The target was 6-carboxy-5,6,7,8-tetrahydropterin synthase from Acidobacteriota.

Target sequence: MENGGVSFTVRCHATFEAAHHLRDYVGGPEPVHGHSWKVEVALTTERLGAYDLSVDFVPTERLVRELASRLHDRDLNTVPPFDERNPTAENVALWVAEEIRRSGLLAEGVRLAEVTVWEGPRNSVTYSPGA

Starting nanobody, numbered sequentially along the chain: QVQLQESGGGLVQAGGSLRLSCAKSGRPVIIMEYGWFRQAPGKEREFVAAIFVLSGYTNYADSVKGRFTILRDKGMNTAYLQMNSLEPEDTAVYYCAATKDLGNPIEDADFWGQGTQVTVSS

A model of the two together, with the target as the first chain:
């Protein structure tokens, strides 16, 4: 028998509209432009906790929507830490990962599996914490 | 392989200050969080401070709040611990920790330094 362990992955997402631009891109800052963005968070665990829930959707979704709301209708270049870091999909994903770590959602054997950030309808970047 | 090297430790009188540095070298791995831990003789290792590399968000043990400041280099390869108003109880070996994986708490960091001794005399 190989590892017969079972894991559960809970995914929650939220969308927001925001503008951004890359600083110092190809000889200077690019023009500001807007996108529809989506952030999806995947949390995983190998156990069932209270009420036979693996990871509770409610606090997870609440956090993801709250993070999206901080960015919604903003020029991302003005929102810390993107006032100093380029607001790339990669950095937005890393920022979401930092906020999830601060949130307490990763307690009791819950791990962050992925953060995926969509910039527009067709292009995404996924941050996958590795082993 | 990734190596963390602490420096800046030493002997200082109570009330004094020290700045510890932690330099990352070896394979080019992106670090997402740095932390400082300490261990006094006969005691368990304890958390001191941590910093998220992207945002600069910090967290401190209650015993050092207001006296210690963790800092990081924007280039992601160095962390610092500014220690002010040092007390004899701060005497310990100080360890730098770093993780590439924000899914793990800093206590379970991927990389650890060898430690640097800080001794605070009264």
């Amino acid at each position: 028998m190989e590892n017969g362990g079972v894991s559960f992955t809970v995914r929650c997402h939220a969308t927001f509209e925001a503008a951004h631009h890359l600083r110092d891109y190809v000889g200077g800052p690019e023009p500001v432009h807007g996108h529809s963005w989506k952030v999806e968070v995947a949390l995983t665990t190998e156990r069932l906790g209270a009420y036979d829930l693996s990871v509770d959707f409610v606090p997870t979704e609440r956090l993801v929507r709250e993070l999206a709301s901080r960015l919604h209708d903003r020029d991302l270049n003005t929102v810390p830490p993107f006032d100093e870091r380029n607001p790339t999909a990669e950095n937005v994903a890393l920022w979401v990962a930092e906020e999830i770590r601060r949130s307490g959602l990763l307690a009791e054997g819950v791990r962050l599996a992925e953060v995926t950030v969509w910039e527009g309808p067709r292009n995404s970047v996924t941050y996958s914490p590795g082993a | 392989q990734v190596q963390l090297q602490e420096s800046g430790g030493g002997l200082v009188q109570a009330g004094g200050s020290l700045r510890l540095s932690c330099a990352k070298s070896g394979r080019p791995v992106i670090i997402m969080e740095y932390g400082w831990f300490r261990q006094a003789p006969g005691k368990e290792r304890e958390f001191v401070a941590a910093i998220f590399v992207l945002s600069g968000y910090t967290n401190y043990a209650d015993s050092v709040k207001g006296r210690f400041t963790i800092l990081r280099d924007k280039g992601m390869n160095t962390a610092y611990l500014q220690m002010n108003s040092l007390e004899p109880e701060d005497t310990a070996v100080y360890y730098c920790a770093a993780t590439k994986d924000l899914g793990n708490p800093i206590e379970d960091a991927d990389f650890w330094g060898q430690g640097t001794q800080v001794t605070v005399s009264s």

All structures and binding effects described here are computed predictions, and none should be taken as an experimental finding.

The first step was L54N in the binder's CDR2. The leucine lay among the target's P81, R85, N91, L94, W95 and E98, with backbone hydrogen bonds to R85 and E98. The predicted consequence for complex formation was a loss, so the starting design remained the incumbent. Asparagine still hydrogen-bonded to R85 and E98 and touched L94, but gave up P81, N91 and W95. Elsewhere, the binder's K74 and L102 each lost a backbone hydrogen bond, while its D101 gained one to the target's G130. A polar amide was probably a poor substitute for leucine in a pocket lined partly by proline, leucine and tryptophan.

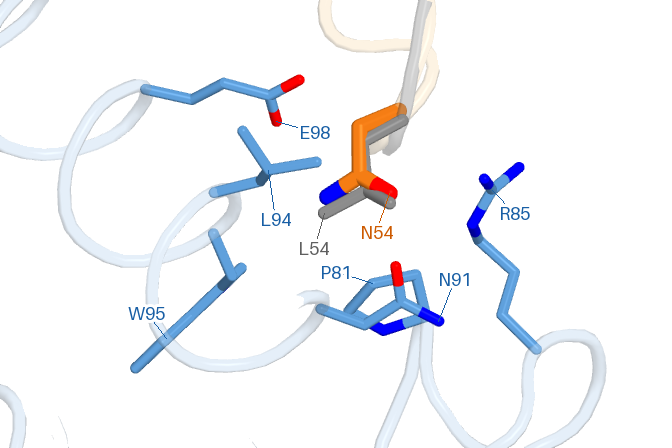
L54N, with the old side chain in gray, the new one in orange, and target residues P81, R85, N91, L94, W95 and E98 in blue. Only one of the repeated predictions is pictured each time, with dashes for its possible hydrogen bonds; the description keeps to bonds found in a majority of the models.

Step 2 paired M32S in CDR1 with N104L in CDR3. The methionine had rested on the target's L94, and the asparagine had made a backbone hydrogen bond to the target's R101. After these mutations, the binder was predicted to hold the target more tightly than the incumbent did, and both were carried forward. S32 only grazed the target's L94, E98 and Y127. L104 kept the backbone bond and reached the target's R111, while the binder's K100 gained a backbone hydrogen bond to Y127. The added CDR3 contacts may have outweighed the thinner contact at position 32, but neither mutation was tested alone.

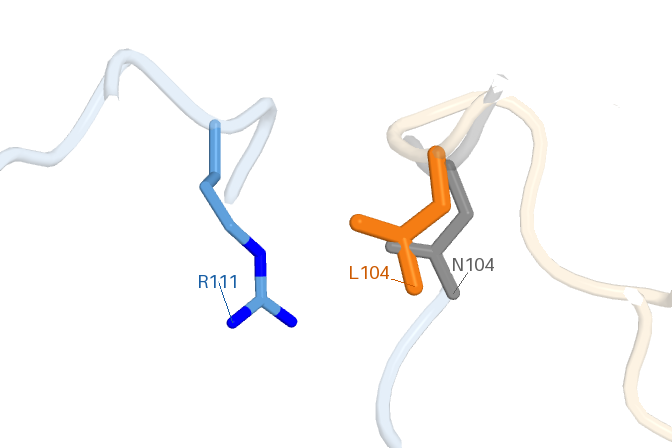
N104L beside the target's R111.

Step 3 changed the binder's position 32 again, with S32L replacing the serine that skimmed the target's L94, E98 and Y127. According to the model, this likely enhanced binding, and the variant became the incumbent. Leucine settled against both L94 and Y127, suggesting that a branched nonpolar side chain covered a hydrophobic patch that serine had left open. The binder's L104 lost its contact with the target's R111, so the improved design did not depend on that contact.

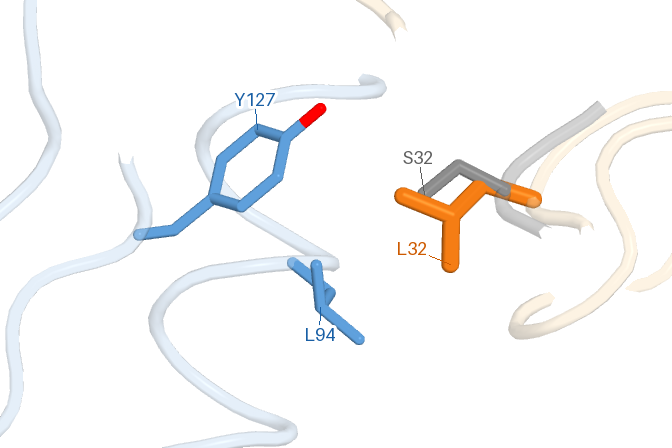
S32L with the target's L94 and Y127.

Step 4 combined P105L and I106L in CDR3, where both original residues made only glancing contact with the target's R101. In the prediction, the pair seemed to hurt binding, and it was dropped. Both leucines were just as marginal to the interface, so the contacts did not explain the loss. A change in the loop's preferred shape was one possibility.

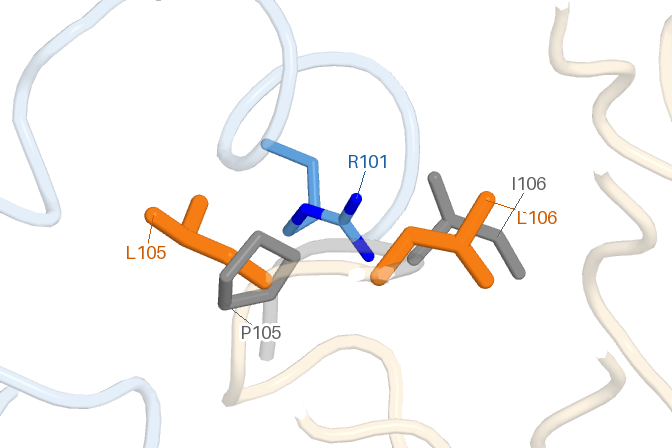
P105L and I106L near the target's R101.

Step 5 introduced L32A and L102F. The binder's L32 had covered the target's L94 and Y127, and its L102 had leaned on A97 and made a backbone hydrogen bond to Y127. The computed effect on complex formation was a large loss, and the incumbent stayed. A32 had no consistent target contact. F102 spread across the target's A97, E98, R101 and Y127, with its backbone bond now going to R101. The binder's M76 picked up the target's R85, but CDR2 lost contacts with P81 and N91 and a backbone bond to R85. Uncovering the hydrophobic patch, shifting the binder with a bulky ring, or both could have been responsible.

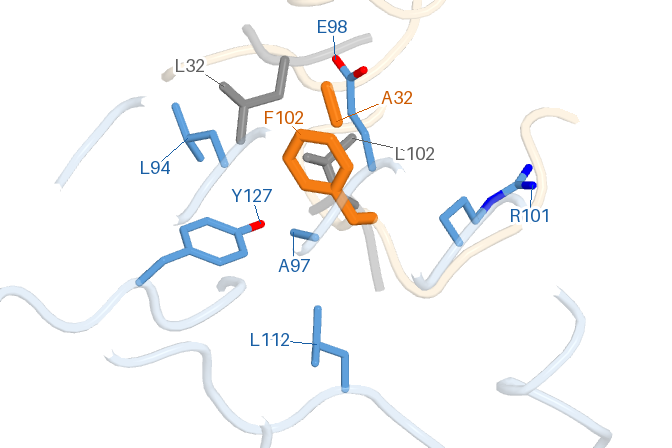
L102F and L32A with the target's L94, A97, E98, R101, L112 and Y127.

Step 6 brought together L54F, at the leucine in the pocket around the target's W95, and D101E, at a CDR3 aspartate resting on the target's P129. With both in place, the modelled binder held on far more loosely than the incumbent, and neither was kept. F54 retained its backbone bonds and reached the target's F82, but lost L94. E101 still touched P129, although the neighboring K100 lost its backbone bond to the target's Y127. The ring may have fitted the pocket less well than leucine, or the longer acid may have disturbed CDR3. The step could not separate these explanations.

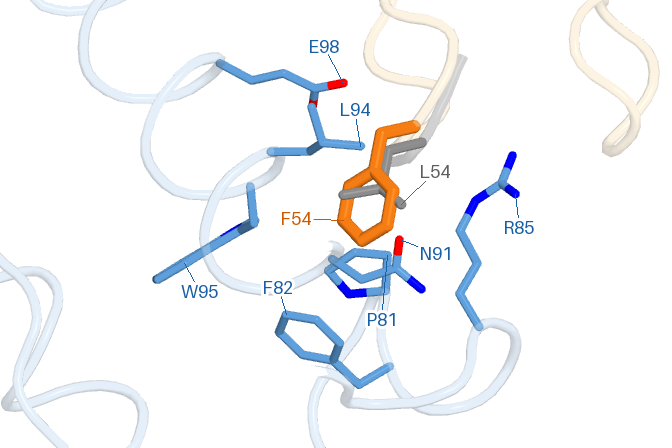
L54F among the target's P81, F82, R85, N91, L94, W95 and E98.

Step 7 was S55D in CDR2. The serine touched the target's P81 and hydrogen-bonded to E98 through both backbone and side chain. The model indicated that this mutation likely diminished binding greatly, and it was set aside. Aspartate kept the P81 contact and the backbone bond, and formed a salt bridge with the target's R102. The binder's K74 and D101 also gained hydrogen bonds. However, the side-chain bond to E98 was gone, and a negative charge now sat close to the target's E98 and E99. Trading a hydroxyl donor for a repelling carboxylate probably cost more than the new interactions returned.

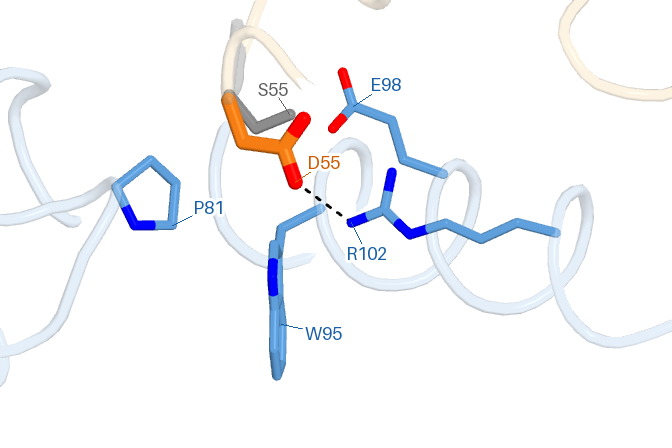
S55D with the target's P81, W95, E98 and R102.

Step 8 made Y57E in CDR2 and D101L in CDR3. The tyrosine had lain against the target's R102, and the aspartate against P129. Together they appeared to hurt predicted binding badly and were discarded. The model could not place the binder reliably, so there were no new contacts to interpret. Glutamate might have looked like a natural partner for arginine, but it removed the flat ring that an arginine side chain can lie along. That was only a possible cause, since D101L came with it.

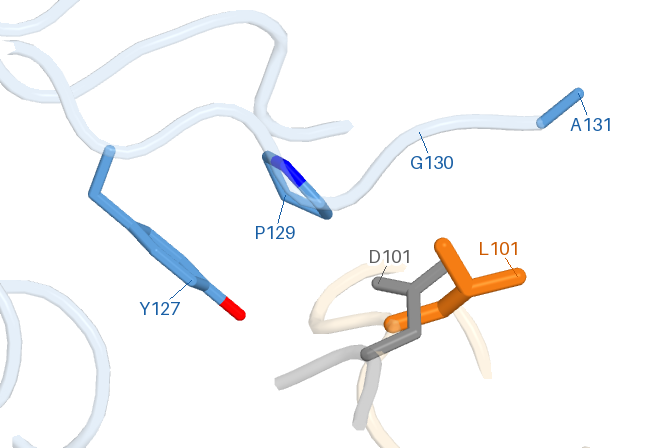
D101L near the target's Y127, P129, G130 and A131.

Step 9 tested P105Y, at the CDR3 proline that just brushed the target's R101. For complex formation, the predicted result was no real difference, and the incumbent was retained. Tyrosine made fuller contact with the target's R101 and L106. This position seemed to have room for a large side chain, although the extra contact brought no evident reward.

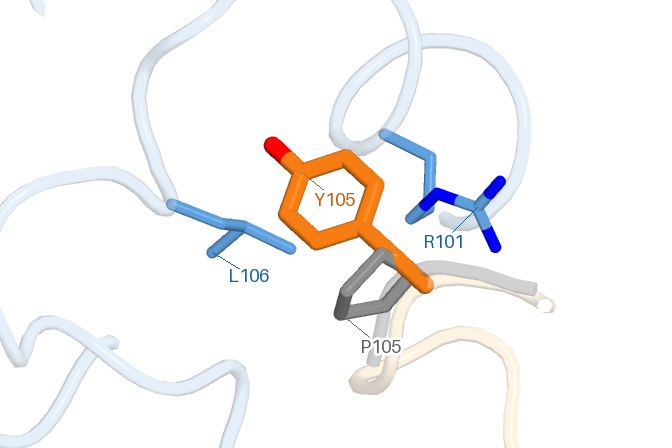
P105Y with the target's R101 and L106.

Step 10 was G103S, at a CDR3 glycine lightly touching the target's L106, L112 and P129. After G103S, the binder was expected to hold on about as tightly as the incumbent, and the serine was not adopted. It sat against the target's L112 and P129, while the binder's L104 regained contact with R111 and its K74 made a backbone bond to R85. A small side chain evidently fitted, but a polar one may have had little to gain from these nonpolar neighbors.

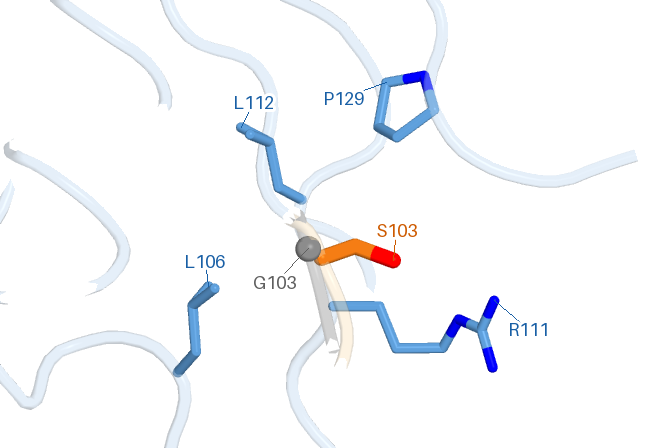
G103S with the target's L106, R111, L112 and P129.

Step 11 was L54R, replacing the binder leucine enclosed by the target's P81, R85, N91, L94, W95 and E98. By the model's account, it likely weakened binding severely, so leucine stayed. Arginine kept only the L94 contact and the backbone bond to R85, and it brought a positive charge close to R85 itself. The adjacent binder residue, S55, lost its contact with P81 and its backbone bond to E98. Repulsion and poor filling of the pocket probably combined to unseat this part of CDR2.

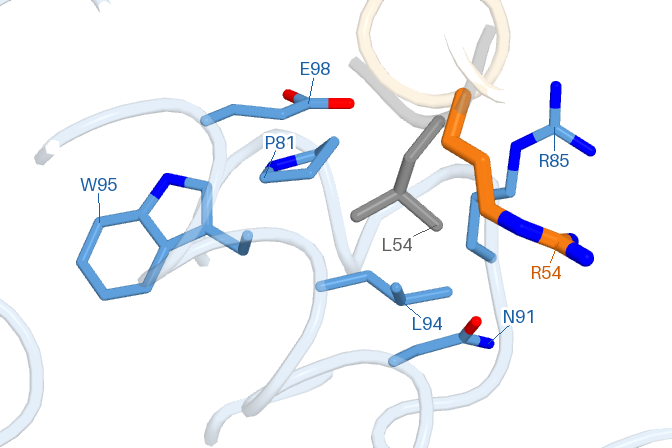
L54R with the target's P81, R85, N91, L94, W95 and E98.

Step 12 combined L32M and P105E. The binder's leucine had spanned the target's L94 and Y127, while its proline had scarcely met the target's R101. The pair seemed detrimental to computed binding and was not carried forward. M32 touched L94 but not Y127, and E105 formed a salt bridge with R101. The missing Y127 contact was a plausible cause, consistent with the earlier gain from S32L, but replacing proline with a charged residue could also have contributed.

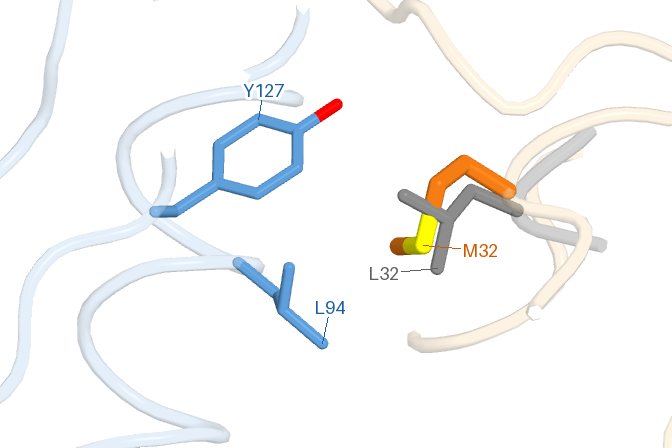
L32M with the target's L94 and Y127.

Step 13 was F52D in CDR2, where the phenylalanine lay across the target's E98, R101 and R102. Its predicted consequence was a steep loss in complex formation, and the incumbent stood. No dependable binding arrangement emerged. As a lone mutation, it pointed directly to the importance of this position. The ring probably covered the long aliphatic stems of those charged residues, whereas aspartate offered little surface and risked repelling E98.

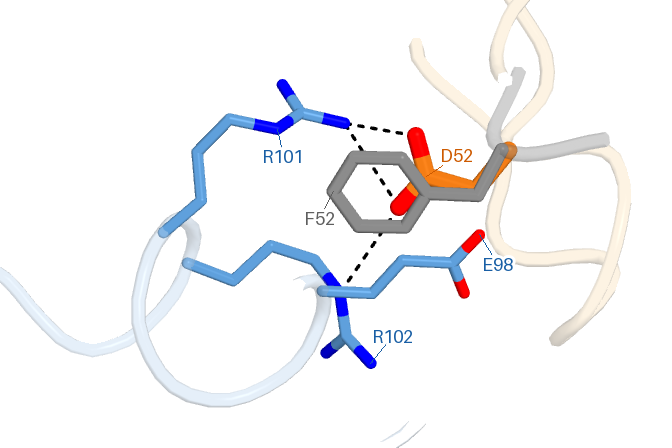
F52D with the target's E98, R101 and R102.

Step 14 joined L54D, in the pocket beside the target's L94 and W95, with D101W, at the binder residue touching the target's P129. The variant was predicted to grip far more loosely than the incumbent and was rejected. Its position on the target was too uncertain to assign contacts. Burying a carboxylate near the target's E98 would be costly, in keeping with the earlier polar substitutions at position 54, though the tryptophan's share was unknown.

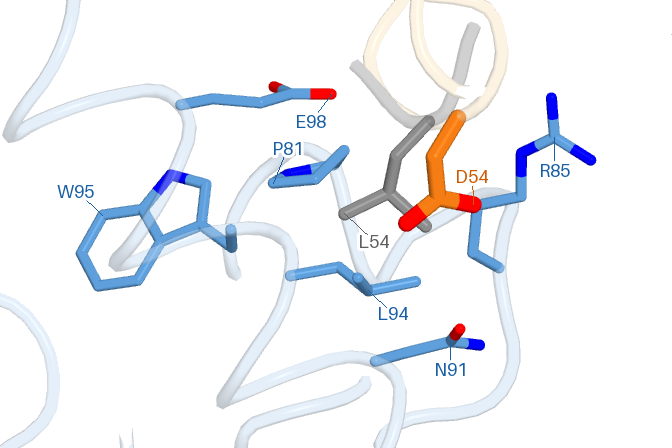
L54D, with the variant laid onto the earlier design's pose, among the target's P81, R85, N91, L94, W95 and E98.

Step 15 made F52I and L54F together in CDR2. The phenylalanine had covered the target's E98, R101 and R102, and the leucine had filled the neighboring pocket around W95. The model suggested that binding was likely much diminished, and both mutations were dropped. Again it found no trustworthy placement for the binder. Both positions remained hydrophobic, so shape seemed to matter as well as nonpolar character, although neither mutation could be blamed individually.

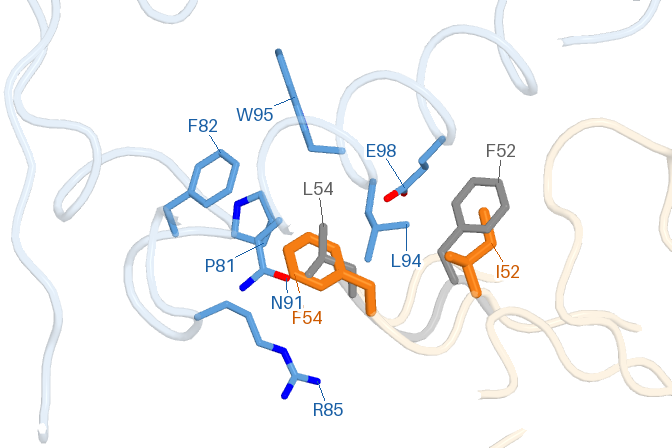
L54F and F52I with the target's P81, F82, R85, N91, L94, W95 and E98.

Step 16 introduced V53K and S55F. The binder's valine had made a backbone hydrogen bond to the target's R85, and its serine had touched P81 and hydrogen-bonded to E98. These mutations seemed to do serious harm to modelled binding, leaving the incumbent in place. K53 only skimmed R85, and F55 lay against the target's P81, E84 and R85 with no bond to E98. The binder had shifted: L32 left L94, F52 left R101 and R102, Y57 moved onto E98 and E99, and E33 came unfavorably close to E98. A ring too large for the serine's place, a lysine near R85, or both may have displaced it.

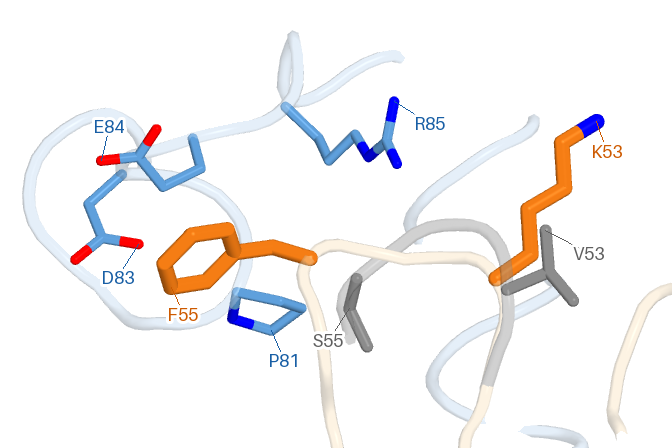
S55F and V53K, with the old binder laid onto the new pose, near the target's P81, D83, E84 and R85.

Step 17 paired V53E with L102M. The binder's valine had bonded to the target's R85 through its backbone, and its leucine had touched A97 and made a backbone bond to Y127. The predicted effect on complex formation was essentially nil, so the incumbent was unchanged. E53 preserved the backbone bond without forming a salt bridge. M102 kept the leucine's interactions, extended to the target's E98 and R101, and added a backbone bond to R101. Both substitutions were probably tolerated because the backbone bonds survived, although opposing effects could have cancelled.

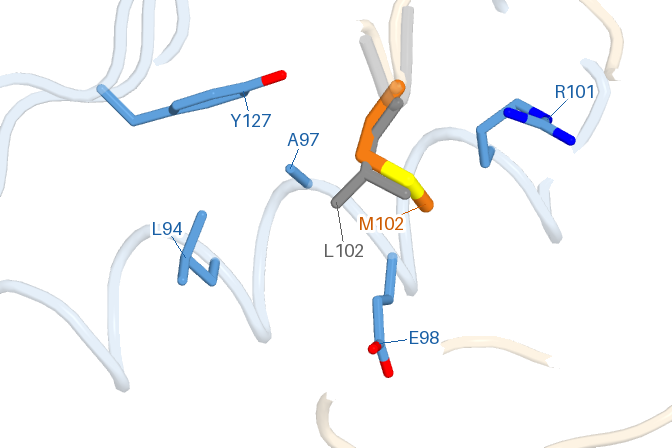
L102M with the target's L94, A97, E98, R101 and Y127.

The best design was the one from step 3, which differed from the start by M32L and N104L. It was predicted to bind far better than the starting nanobody, with a confidently modelled interface.

Final sequence: QVQLQESGGGLVQAGGSLRLSCAKSGRPVIILEYGWFRQAPGKEREFVAAIFVLSGYTNYADSVKGRFTILRDKGMNTAYLQMNSLEPEDTAVYYCAATKDLGLPIEDADFWGQGTQVTVSS

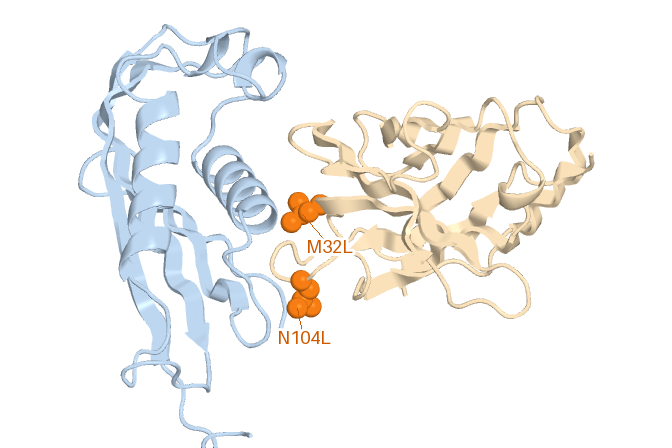
The whole final complex, with the target in pale blue, the binder in pale orange, and the side chains that differ from the start as orange spheres.

Overall, the predictions favored a binder whose CDR2 fitted closely against the target's helical stretch from N91 to R102 and the nearby loop bearing P81 and R85. They preferred leucine at binder position 54 for the pocket around W95, phenylalanine at 52 across E98, R101 and R102, and a small hydroxyl donor at 55 for E98. In CDR1, leucine at 32 was favored for covering the target's L94 and Y127. The best design also retained the binder's E33, salt-bridged to R101, and Y57, lying against R102, though neither was tested alone.

The binder's positions 53, 100, 102 and 104 supplied backbone hydrogen bonds to the target's R85, Y127 and R101. Leucine or methionine appeared acceptable at 102, and leucine was retained at 104. Serine at 103 and tyrosine at 105 were tolerated without predicted benefit. The predictions disfavored polar or charged side chains at 54 and aspartate at 52 or 55, and every variant with an aromatic ring at 54 or 55 also fared poorly, albeit alongside other mutations. Despite the target's many charged residues, neither newly formed salt bridge came with a predicted gain, so the results favored well-fitted nonpolar side chains and intact hydrogen bonds over added charge.